Researcher: The target is a bacterial tail fiber assembly protein: MTIKFSVKTQAFYDDNTDAIPDDAAVVTHEQHISLISGMNDGERRVYIGTDGELTLSDSKPSQWHTWDSDTNEWVISADAQIKLADDEKSRLTQEANDYINSKQWPGKAAMGRLKDTEKSLYNIWLDYLDSIEAVDVSTAPDIKWPKQPDM
The starting minibinder is: SEVERMYRRFLELLEEHRDRFRELLRELAERGEDFEAVRKELFREFRKVADEGEALFFVDFFMFEYRRYRRQ

Modeller: Every structure and binding outcome here comes from computation, not measurement.

Researcher: The first candidate is F61H. In the binder's third helix, F61 packs against target H32, I33 and I36. What does this do to the strength of the complex?

Modeller: It is predicted to weaken it greatly, and no reliable pose emerges. Histidine is smaller and more polar, so it probably suits that largely hydrophobic patch poorly.

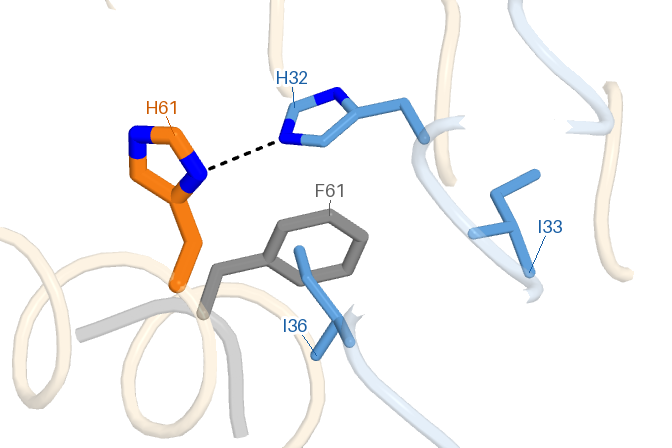
F61H beside target H32, I33 and I36, with the old side chain gray, the new one orange and target residues blue. Throughout, dashed lines are the polar contacts of just the one model drawn; the discussion ignores those that don't recur across predictions.

Researcher: Would Y69L, at a third-helix position with no steady target contact, count as affinity-maturing?

Modeller: Yes, predicted affinity rises. Leucine makes no steady contact either, though binder R18 now packs on target D14. The contacts offer little explanation; the effect may be indirect, through the binder's own helix. Y69L joins the baseline.

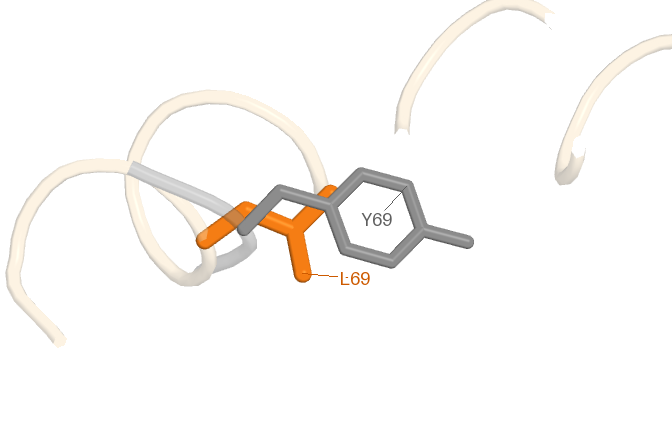
Y69L, with no target residue close enough to draw.

Researcher: Near the binder's end, R71 grazes target E43. Which binds more strongly, R71M or the baseline?

Modeller: Neither; they look equivalent in the prediction. Methionine also just brushes E43, suggesting the charge contributes little here. The baseline keeps arginine.

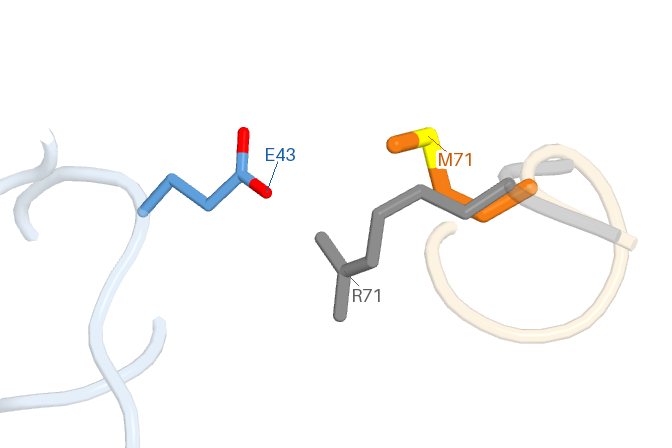
R71M beside target E43.

Researcher: Next come E15S, F61H and F64T together. First-helix E15 rests on target M1, F61 on H32, I33 and I36, and F64 on F12, I36 and M39. What affinity change is expected?

Modeller: A decrease. S15 hardly reaches M1. H61 packs on target F12 and I36 and hydrogen-bonds to H32, while T64 keeps F12 and M39. Binder R68 loses target A11. F61H is a suspect given its showing alone, but this candidate cannot apportion blame.

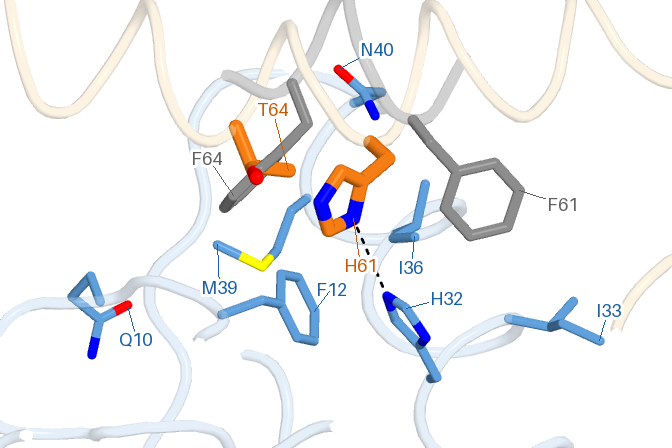
F64T and F61H among target Q10, F12, H32, I33, I36, M39 and N40.

Researcher: Consider R8S, E15R and D60Y. Binder R8 skims target H29, E15 packs on M1, and the backbone of third-helix D60 hydrogen-bonds to N40. Would you anticipate weaker binding?

Modeller: Yes, much weaker binding is anticipated. S8 has no steady contact, R15 only grazes M1, and Y60 keeps the backbone bond while packing on N40. Binder E4 and R71 sit near like charges, target E30 and R45. Any of the mutations could be responsible.

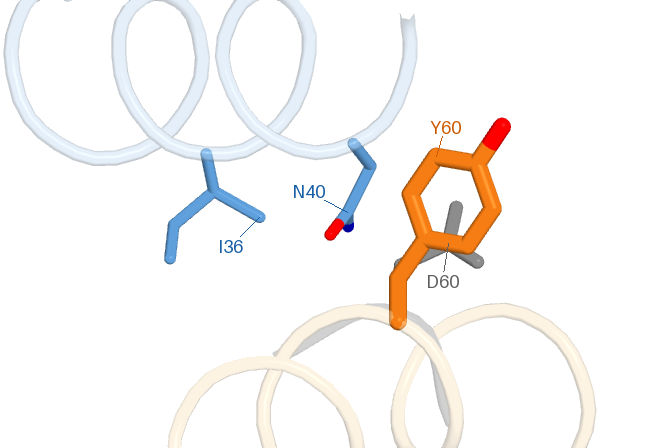
D60Y beside target I36 and N40.

Researcher: What does F61I do to the complex, replacing the ring that lies on target H32, I33 and I36?

Modeller: It weakens it sharply in the prediction, leaving no trustworthy pose. Isoleucine is hydrophobic, so that alone seems insufficient. The patch probably needs phenylalanine's broad, flat, nonpolar face.

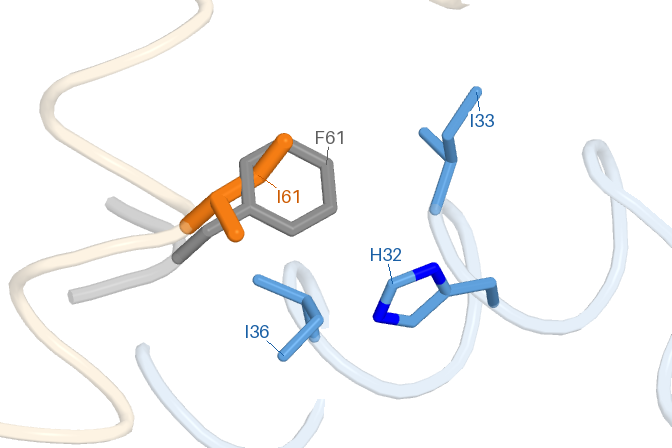
F61I beside target H32, I33 and I36.

Researcher: Would F64L, R67Y and R68L together mature affinity? Along the third helix, F64 packs on target F12, I36 and M39, R67 hydrogen-bonds to N40, and R68 packs on A11.

Modeller: No, they severely erode predicted affinity, and the binder cannot be placed with confidence. Replacing both arginines removes long, charged side chains that may matter, but no mutation is isolated here.

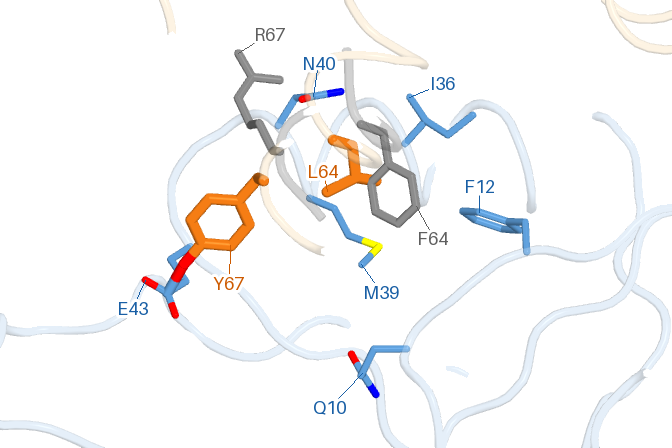
F64L and R67Y among target Q10, F12, I36, M39, N40 and E43.

Researcher: Rank F61K, again at the position covering target H32, I33 and I36, against the baseline.

Modeller: The baseline is predicted to bind far more strongly, and the variant has no dependable pose. Lysine lacks the ring and would probably bring a charge into nonpolar surroundings.

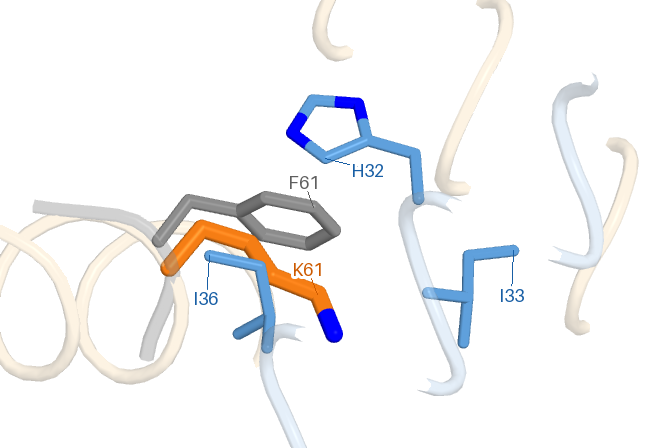
F61K laid onto the earlier design's pose, beside target H32, I33 and I36.

Researcher: What change is expected from R67A alone, where arginine hydrogen-bonds to target N40?

Modeller: A large decrease in affinity, with no convincing pose. Alanine has neither the reach nor the donor groups for that bond, so R67 likely helps anchor the helix.

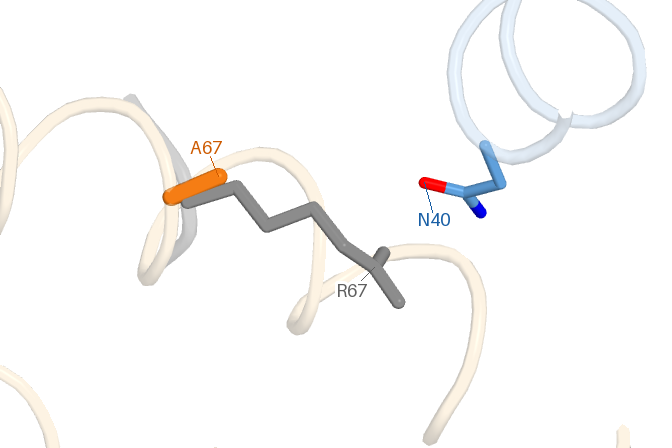
R67A laid onto the earlier design's pose, beside target N40.

Researcher: Now A29V, L56R and F64T. A29 in the first helix and L56 in the third have no steady target contact, while F64 packs on target F12, I36 and M39. Would you anticipate weaker binding?

Modeller: No, I would anticipate better binding. V29 and R56 still make no steady contact. T64 gives up F12, keeps I36 and M39, and hydrogen-bonds to N40. Binder R71 packs on target R45 despite their like charges, and R18 loses its packing on D14. Threonine's methyl and hydroxyl may suit this boundary between nonpolar and polar surface, but it cannot take sole credit. All three mutations enter the baseline.

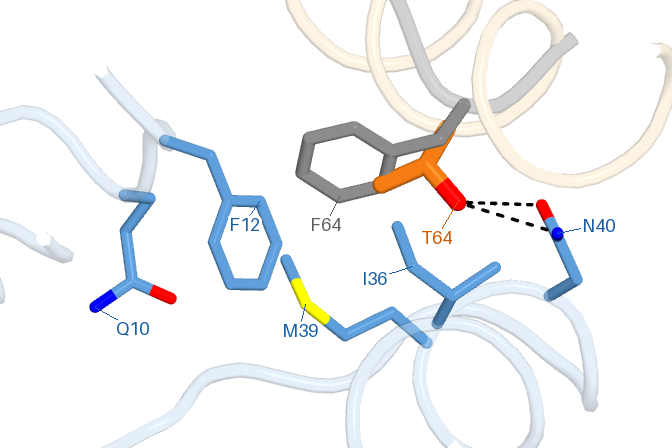
F64T among target Q10, F12, I36, M39 and N40.

Researcher: What do L11V, R18K and R68H do to the complex? In the first helix, L11 packs on target I3, while R18 forms a salt bridge with D14, packs on N16 and hydrogen-bonds to its backbone. R68 rests on A11.

Modeller: They are predicted to weaken it greatly. V11 shifts to target M1, K18 merely brushes N16, and H68 stays on A11. Lysine keeps the charge but not arginine's bonds, which plausibly contributes, although the other mutations may too.

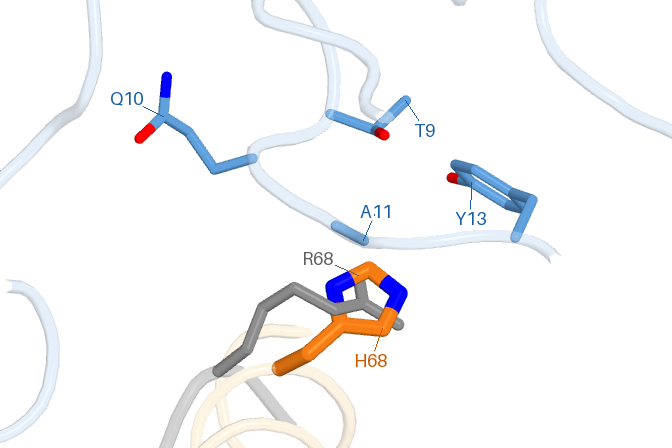
R68H beside target T9, Q10, A11 and Y13.

Researcher: Third-helix E65 only skims target A11. Would E65Q be affinity-maturing?

Modeller: No, computed affinity falls steeply. Q65 gains a hydrogen bond to the backbone of target F12. However, binder D60 and T64 lose their bonds to N40, and T64 trades I36 for F12. The new bond may pull the helix out of a better position.

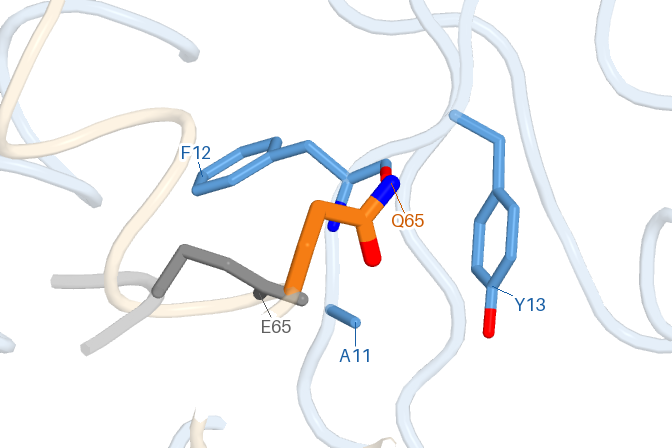
E65Q beside target A11, F12 and Y13.

Researcher: With R68 packing on target A11, how does R68A rank against the baseline?

Modeller: The baseline appears far stronger in the prediction. A68 scarcely reaches target T9 and A11, and binder T64 loses its bond to N40, despite added packing elsewhere. Arginine's long side chain probably braces this end of the helix.

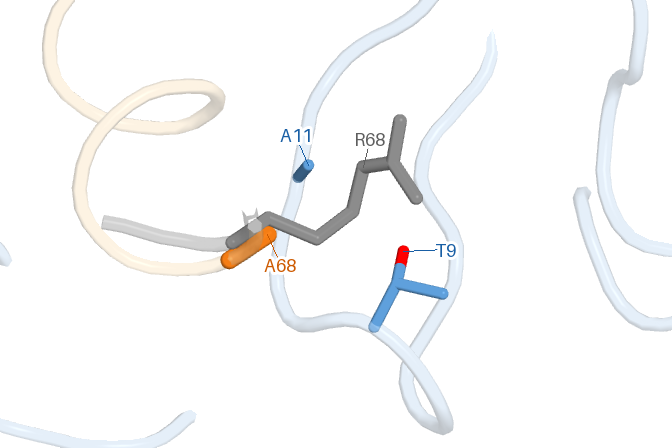
R68A beside target T9 and A11, with the old binder laid onto the new pose.

Researcher: D60 bonds to target N40 through its backbone. What affinity change is expected for D60G?

Modeller: A large decrease. Glycine keeps that bond, but binder T64 loses its own to N40. Glycine tends to loosen helices, which might disturb the neighbouring turn.

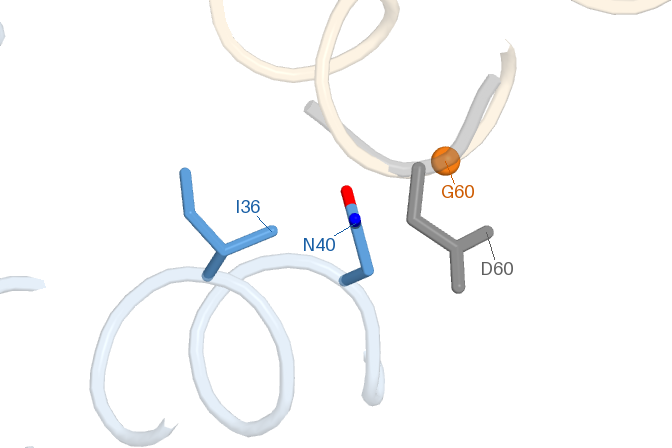
D60G beside target I36 and N40.

Researcher: Would you anticipate weaker binding from D60Y alone, at that same backbone contact with target N40?

Modeller: Yes, far weaker binding is anticipated. Y60 keeps the bond and packs on target I36, S37 and N40, and binder R71 gains a salt bridge with E43. Those gains don't explain the decline. With glycine also faring badly, aspartate's charge or compact shape may matter.

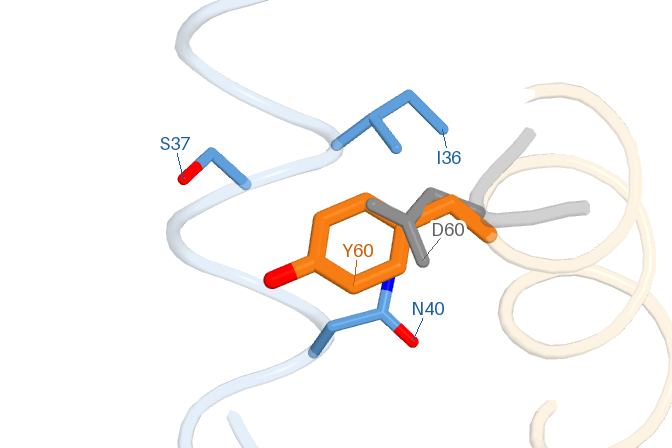
D60Y beside target I36, S37 and N40.

Researcher: What do Y7S, F61A and M63Q do to the complex? First-helix Y7 packs on target H29, H32 and I33 and hydrogen-bonds to H32. F61 covers H32, I33 and I36, and M63 grazes N40.

Modeller: They weaken it drastically in the prediction, with no credible pose. Removing both rings probably strips the cover from the target helix, though the individual effects cannot be separated.

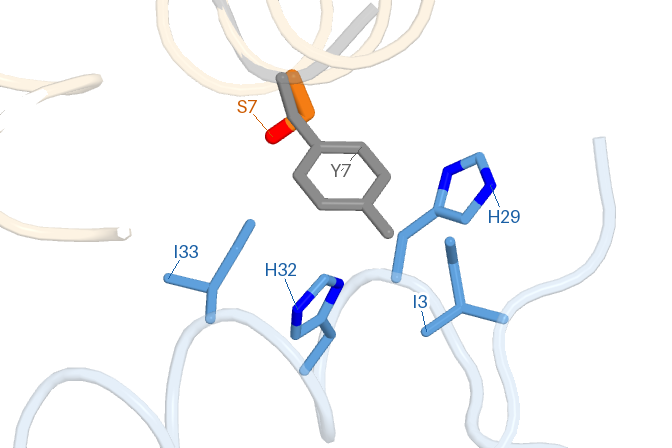
Y7S laid onto the earlier design's pose, beside target I3, H29, H32 and I33.

Researcher: Which design is best overall?

Modeller: The one carrying Y69L, A29V, L56R and F64T, which has a confident modelled interface and is predicted to bind far better than the start: SEVERMYRRFLELLEEHRDRFRELLRELVERGEDFEAVRKELFREFRKVADEGEARFFVDFFMTEYRRLRRQ

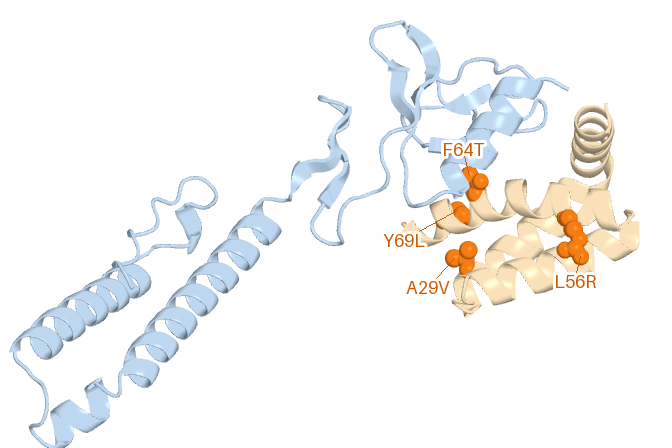
The final complex, with the target pale blue, the binder pale orange and side chains that differ from the start as orange spheres.

Researcher: What does this target want from a binder?

Modeller: The predictions favor aromatic cover over the target helix bearing H29, H32, I33 and I36. Binder F61 has the firmest support, with Y7 and V3 packing alongside. Around target N40, they favor aspartate at binder position 60, arginine at 67 and, in the combination tried, threonine at 64. Binder R68 should stay long enough to rest on target A11, and position 65 does better as glutamate than glutamine.

On the first helix, binder L11 covers target I3, L14 and E15 rest on M1, and R18 holds D14 and N16, though none was changed alone.

The predictions argue against replacing F61, trimming R67 or R68 to alanine, putting glycine or tyrosine at 60, and gaining new contacts at the expense of the bonds to target N40.